# Replacements in a nanobody designed against a Lentibacter AsnC-family transcriptional regulator

Target, an AsnC-family transcriptional regulator from Lentibacter (possibly a single domain): MSDCVFVQLRCKPGTTYKVAEALLLKELHSELYSTSGEWDLLLKVYVPKGEDVGKFVNERLLDVVGIERSLTTLTFKAF

Starting nanobody, numbered sequentially rather than by an antibody scheme: EVQLVESGGGLVQAGGSLRLSCVASGIDISGENMAWYRQPPGNERDWVATISGDGTYYADSVKGRFTVSRDNAKNTLYLQMNSLEPEDTATYYCWDQYDDIWGQGTLVTVSS

Predicted starting complex, target first:
């Protein structure tokens, strides 16, 4: 099992679906959801074993227009 | 209107250091994802560094030599470039990922 992390994105108003569409081309997430509250998108991400989590995620977000903020949450154990 | 203005470029000998500045107006860059790109002569723009709410990230070619930071009080993004090499010669641009806004660039020339 690769390491599982979650990425939350806050997007420029009106761009959430455009950002989601751009992310489909990045092969980053296994699941992608629009969410309510302070964040607009939630990504479930499996990082390949041996990869730097920050590097793996950032390389796939760095050129996506419309992202205001990103937050990567590491996980330790699934129950 | 959002504007980004880079400065601090110039001619420097290999092994030297420069600090680039990118002053933002029309947007508060505190906590936003911001980046530096560079365009070597005759080549495409290459990603250099990103600063986000949860960290800083660097291209392999500059890791350990360059540091991106920001001063929220001055609404300014910085790129500290140490141990400069001739292949670092490029026009450096700051980029606002949120609005897809680029500065006009500042030229860095590293002589051997």
């Amino acid at each position: 099992m690769s390491d599982c992390v979650f990425v939350q994105l806050r997007c420029k108003p009106g761009t959430t679906y455009k950002v989601a569409e751009a992310l489909l081309l990045k092969e980053l997430h296994s699941e992608l959801y629009s969410t309510s509250g302070e964040w607009d998108l939630l990504l479930k991400v499996y990082v390949p074993k041996g990869e730097d989590v920050g590097k793996f995620v950032n390389e796939r977000l760095l050129d996506v227009v419309g992202i205001e903020r990103s937050l990567t949450t590491l996980t330790f154990k699934a129950f | 209107e959002v504007q980004l203005v880079e400065s601090g470029g110039g001619l420097v000998q290999a092994g030297g250091s420069l600090r680039l500045s990118c002053v933002a107006s029309g947007i508060d860059i505190s906590g936003e994802n911001m980046a530096w790109y560079r365009q070597p002569p005759g080549n495409e723009r290459d990603w250099v560094a990103t600063i986000s709410g949860d960290g800083t990230y660097y291209a392999d070619s500059v890791k350990g030599r360059f540091t991106v930071s920001r001063d929220n009080a001055k609404n300014t993004l910085y790129l500290q470039m140490n141990s400069l090499e001739p292949e670092d010669t490029a026009t450096y641009y700051c980029w606002d990922q949120y609005d897809d806004i680029w500065g006009q660039g500042t030229l860095v020339t590293v002589s051997s």

All structures and effects come from comparing computed models of the interface, and none is measured.

## Asn33→Leu

The predicted effect of Asn33→Leu is to weaken binding. In the starting design, which stays the reference, Asn33 of CDR1 rests against target Arg69, hydrogen-bonds to Ser70 and pairs its backbone with that of Glu68. The mutant cannot be placed reliably, but leucine's inability to form side-chain hydrogen bonds may contribute.

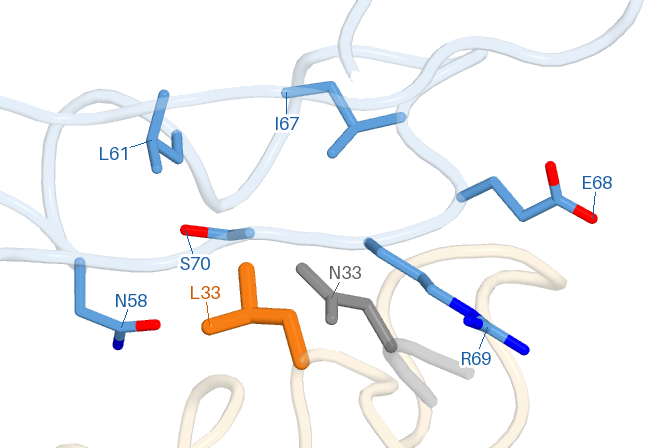
Asn33→Leu near target Glu68, Arg69 and Ser70, with the old side chain gray, the new one orange and target residues blue. The close-ups each come from a single predicted structure, whose polar contacts are dashed; the text follows the consensus of the predictions, so the two can differ.

## Asn33→Thr

After Asn33→Thr, the binder is expected to hold the target more loosely than the reference does. Its position on the target is again uncertain. Since threonine is polar, polarity alone seems insufficient, and asparagine's reach and geometry may matter for the bond to target Ser70.

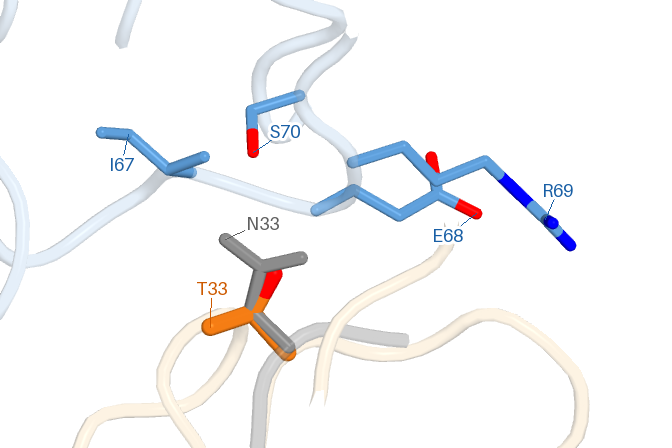
Asn33→Thr, overlaid on the reference pose, with target Ile67, Glu68, Arg69 and Ser70.

## Gly53→Asn

Following Gly53→Asn, the nanobody is predicted to bind more strongly. Gly53 in CDR2 has no persistent contact, whereas asparagine grazes target Trp39, Arg69 and Ser70. A small amide plausibly suits this polar stretch of strand, although such light contacts explain little. This mutant becomes the reference.

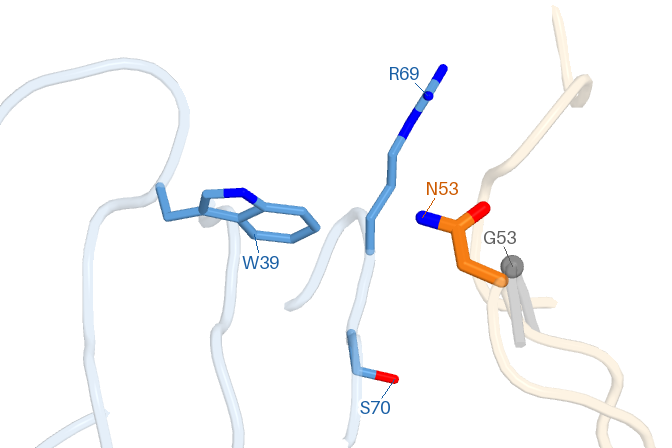
Gly53→Asn with target Trp39, Arg69 and Ser70.

## Tyr57→Arg/Asp100→Gln

If Tyr57→Arg/Asp100→Gln is made, modelled binding is far worse. In the reference, Tyr57 of CDR2 lies against Gly54 and Asn58 on a target helix, and Asp100 of CDR3 meets target Val65. The mutant yields no dependable structure. A flat ring may cover the helix at glycine better than arginine can, but the two replacements cannot be separated.

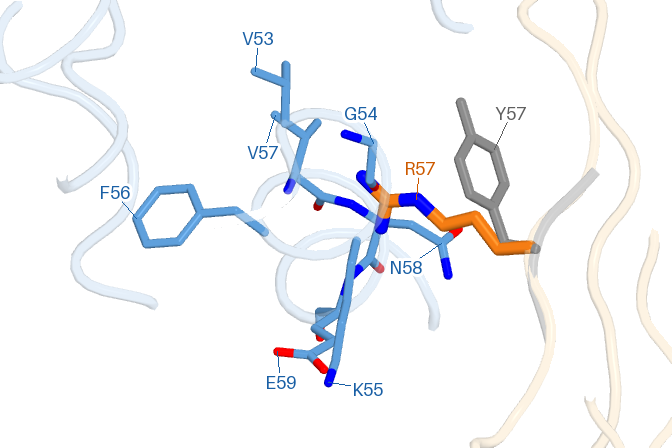
Tyr57→Arg, overlaid on the reference pose, with target residues including Gly54, Lys55 and Asn58.

## Tyr98→Asn

Once Tyr98→Asn is introduced, the nanobody becomes a far weaker binder in the prediction. Tyr98 of CDR3 leans on target Lys12, Pro13 and Glu68. A short amide probably cannot reproduce the ring's packing, though the mutant's own contacts are unresolved.

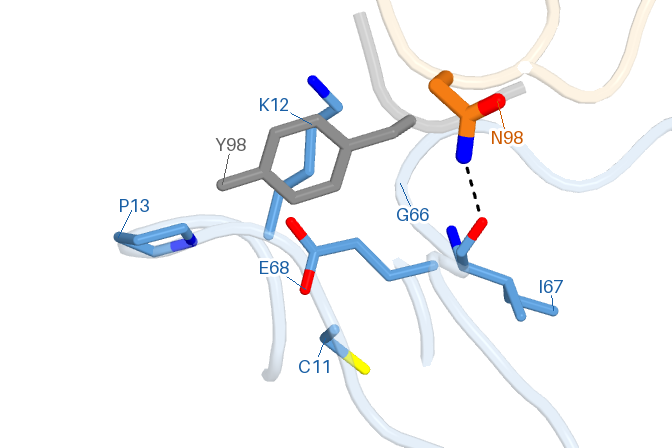
Tyr98→Asn with target Lys12, Pro13 and Glu68.

## Asp54→Glu

The computed effect of Asp54→Glu is to strengthen binding. Asp54 in CDR2 contacts target Leu71 and Thr72, hydrogen-bonding to the latter's side chain and backbone. Glutamate keeps these interactions and adds packing and a hydrogen bond with target Ser70, presumably because its extra methylene spans more of the strand.

Elsewhere, binder Glu32 loses contact with the like-charged target Glu68, which may ease repulsion, and binder Asn33 loses its backbone bond to that residue. This mutant becomes the reference.

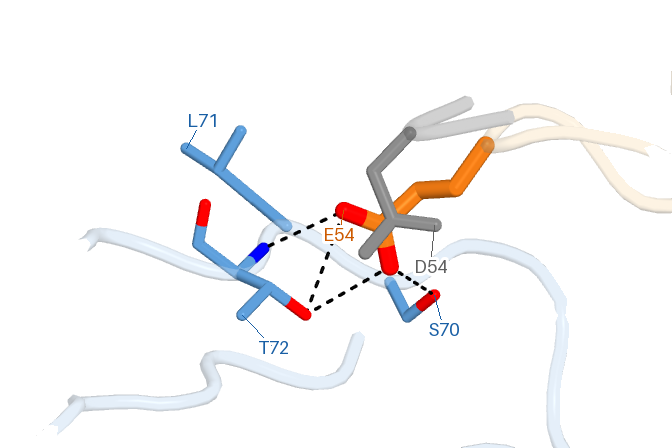
Asp54→Glu with target Ser70, Leu71 and Thr72.

## Tyr98→Phe

After Tyr98→Phe, the binder is predicted to hold the target about as tightly as the reference does. Both rings sit against target Lys12 and Glu68, suggesting that the tyrosine hydroxyl contributes little. The reference keeps Tyr98.

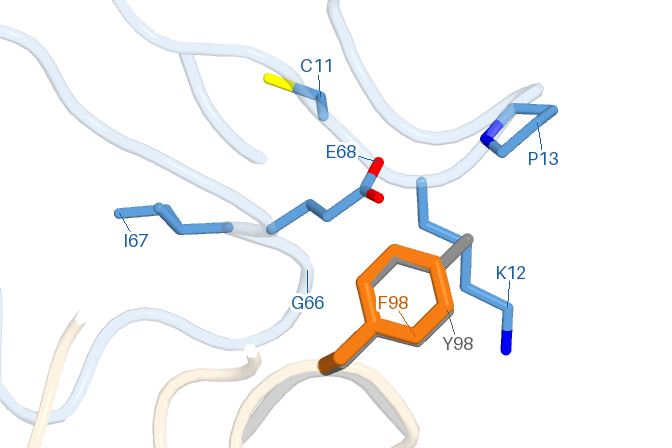
Tyr98→Phe with target Lys12, Pro13 and Glu68.

## Glu32→Tyr/Tyr98→Thr

Following Glu32→Tyr/Tyr98→Thr, the nanobody is expected to bind more strongly. In CDR1, Glu32 has no lasting contact, while Tyr32 brushes target Glu68 and removes a negative charge near it. In CDR3, Thr98 retains contact with target Lys12 and Glu68, adds packing and a hydrogen bond to the backbone at Ile67, and forms a main-chain bond with Gly66.

The compact, branched threonine may let the loop settle against the target backbone in a way asparagine does not. Neither replacement is tested alone, however, so the gain belongs to the pair. Both enter the reference.

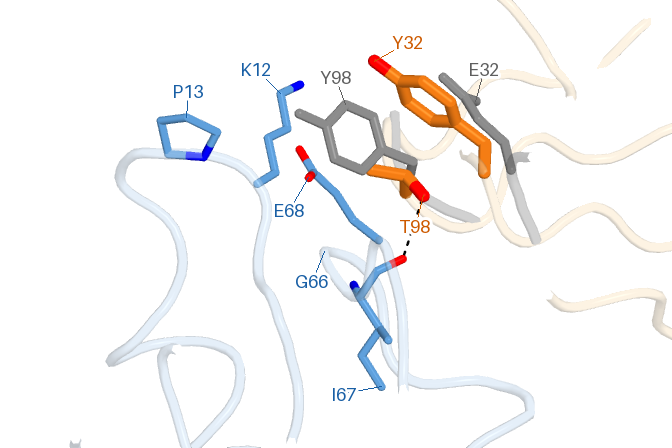
Glu32→Tyr/Tyr98→Thr with target Lys12, Gly66, Ile67 and Glu68.

## Trp95→Ser

If Trp95→Ser is made, the nanobody is predicted to bind far worse. Trp95 of CDR3 covers Asp63 and Val65 in a target loop. No trustworthy arrangement emerges for the mutant, but serine is probably too small to replace the indole's broad packing surface.

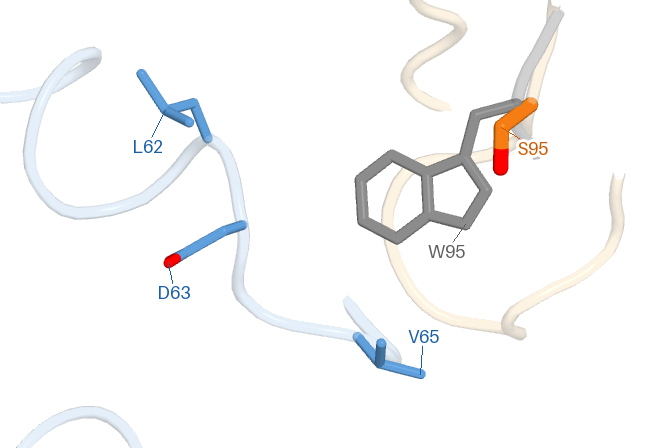
Trp95→Ser, overlaid on the reference pose, with target Leu62, Asp63 and Val65.

## Gln97→Arg

Once Gln97→Arg is introduced, the modelled nanobody becomes a weaker binder. Gln97 of CDR3 hydrogen-bonds to the backbone of target Leu61, Leu62 and Val64, where a helix gives way to a loop. Of these bonds, arginine keeps only that to Leu61, although contact with Val64 and main-chain pairing with Gly66 persist. Binder Asn33 gains a bond to the backbone of target Glu68, which apparently does not compensate.

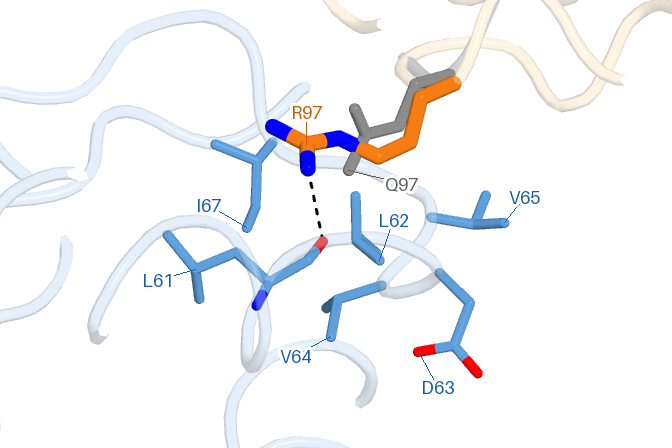
Gln97→Arg with target Leu61, Leu62 and Val64.

## Gln97→Leu

The predicted effect of Gln97→Leu is to weaken binding greatly. The mutant has no well-defined placement, and a leucine side chain cannot hydrogen-bond to the target backbone. The ordering of glutamine, then arginine, then leucine is consistent with progressive loss of those bonds.

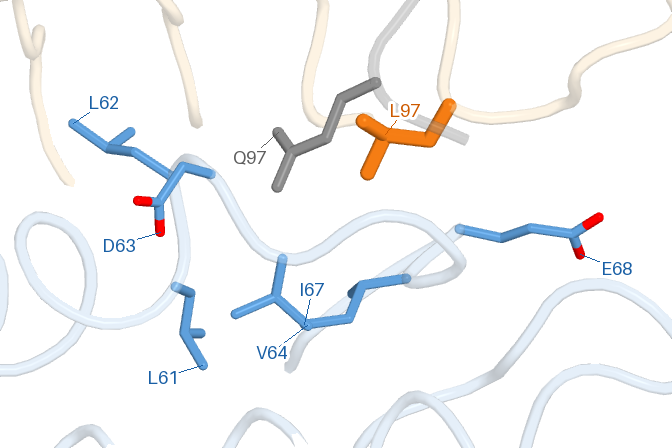
Gln97→Leu with target Leu61, Leu62, Val64 and Ile67.

## Thr50→Leu/Gln97→Arg

After Thr50→Leu/Gln97→Arg, the binder is expected to grip the target more loosely than the reference does. Thr50 of CDR2 only skims target Asn58 and Leu62, whereas Leu50 settles against Leu62. Binder Arg97 contacts target Ile67 but again forfeits the bonds to Leu62 and Val64, while binder Asn33 bonds to the backbone of target Glu68. The outcome resembles that of Gln97→Arg alone, so the added packing appears to offer no rescue.

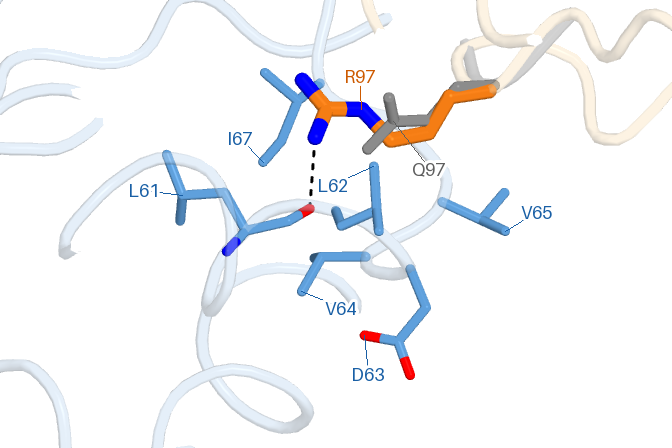
Gln97→Arg in the double mutant, with target Leu61, Leu62, Val64 and Ile67.

## Gly31→Asp

Following Gly31→Asp, computed binding is about as strong as before. Either residue at this CDR1 position makes only marginal contact with target Glu68 and Arg69, so the site appears peripheral. The reference keeps Gly31.

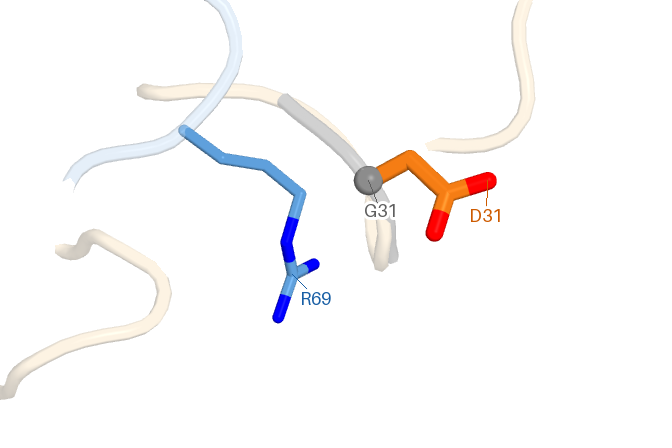
Gly31→Asp with target Arg69.

## Thr50→Val

If Thr50→Val is made, the nanobody is predicted to bind worse. Valine exchanges threonine's hydroxyl for a methyl group and keeps the same faint contact with target Asn58 and Leu62. The hydroxyl may matter, but the contacts do not explain the loss.

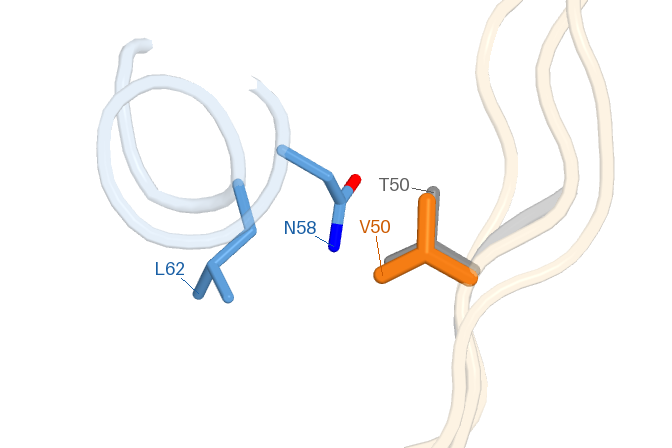
Thr50→Val with target Asn58 and Leu62.

## Gln97→Arg/Asp100→Asn

Once Gln97→Arg/Asp100→Asn is introduced, the nanobody is expected to be a far weaker binder. The model is too uncertain to show what replaces the hydrogen bonds of binder Gln97 or the contact of binder Asp100 with target Val65. The loss exceeds that of Gln97→Arg alone, suggesting that the charge of Asp100 helps, at least alongside Arg97.

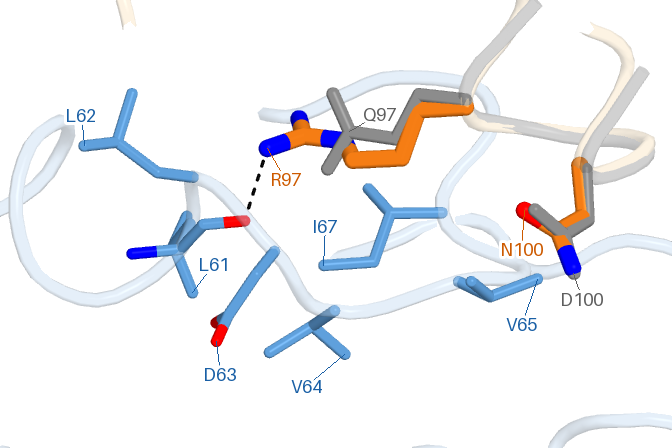
Gln97→Arg/Asp100→Asn with target Leu61, Leu62, Val64 and Val65.

## Thr50→Leu

The computed effect of Thr50→Leu alone is to weaken binding greatly. Threonine's glancing contacts give way to leucine lying against target Asn58, and binder Tyr57 gains a hydrogen bond to that residue. These added contacts explain neither the loss nor why it is larger than when Gln97→Arg accompanies the replacement.

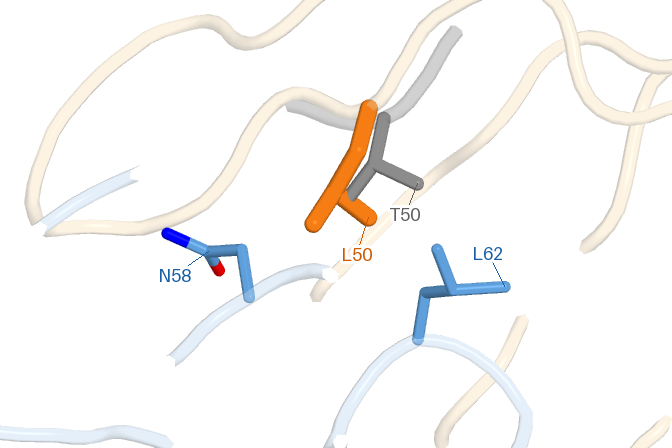
Thr50→Leu with target Asn58 and Leu62.

## Final design and target preferences

The best design carries Glu32→Tyr/Gly53→Asn/Asp54→Glu/Tyr98→Thr and is predicted to bind far better than the starting nanobody, with moderate confidence in its modelled interface.

Final sequence: EVQLVESGGGLVQAGGSLRLSCVASGIDISGYNMAWYRQPPGNERDWVATISNEGTYYADSVKGRFTVSRDNAKNTLYLQMNSLEPEDTATYYCWDQTDDIWGQGTLVTVSS

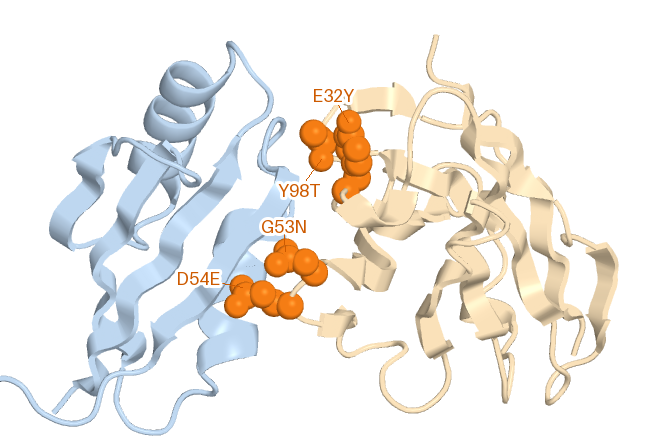
The whole final complex, with the target pale blue, the binder pale orange and side chains that differ from the start as orange spheres.

The predictions favor a binder that hydrogen-bonds to exposed target backbone. In CDR3, this means glutamine at 97 for target Leu61, Leu62 and Val64, and threonine at 98, tested together with binder Tyr32, for target Gly66 and Ile67. In CDR2, it means an amide at 53, which in the final model meets target Arg69 and bonds to the Ser70 backbone, and the longer acid at 54 for target Ser70 and Thr72.

Around these bonds, the favored design keeps a large aromatic at 95 over target Asp63 and Val65, along with binder Tyr57 on the helix and Asp100 beside target Val65, though the latter two are changed only in double mutants. Binder Trp47 contacts target Leu62, and binder Asp60 and Asp99 form salt bridges with target Lys55 and Lys12, respectively; these positions are untested.

The predictions disfavor leucine or threonine at binder position 33, valine or leucine at 50, serine at 95, arginine or leucine at 97, and asparagine at 98. At 33, 50 and 97, every tested exchange of a polar side chain for an aliphatic one lowers predicted binding, even where it adds contacts.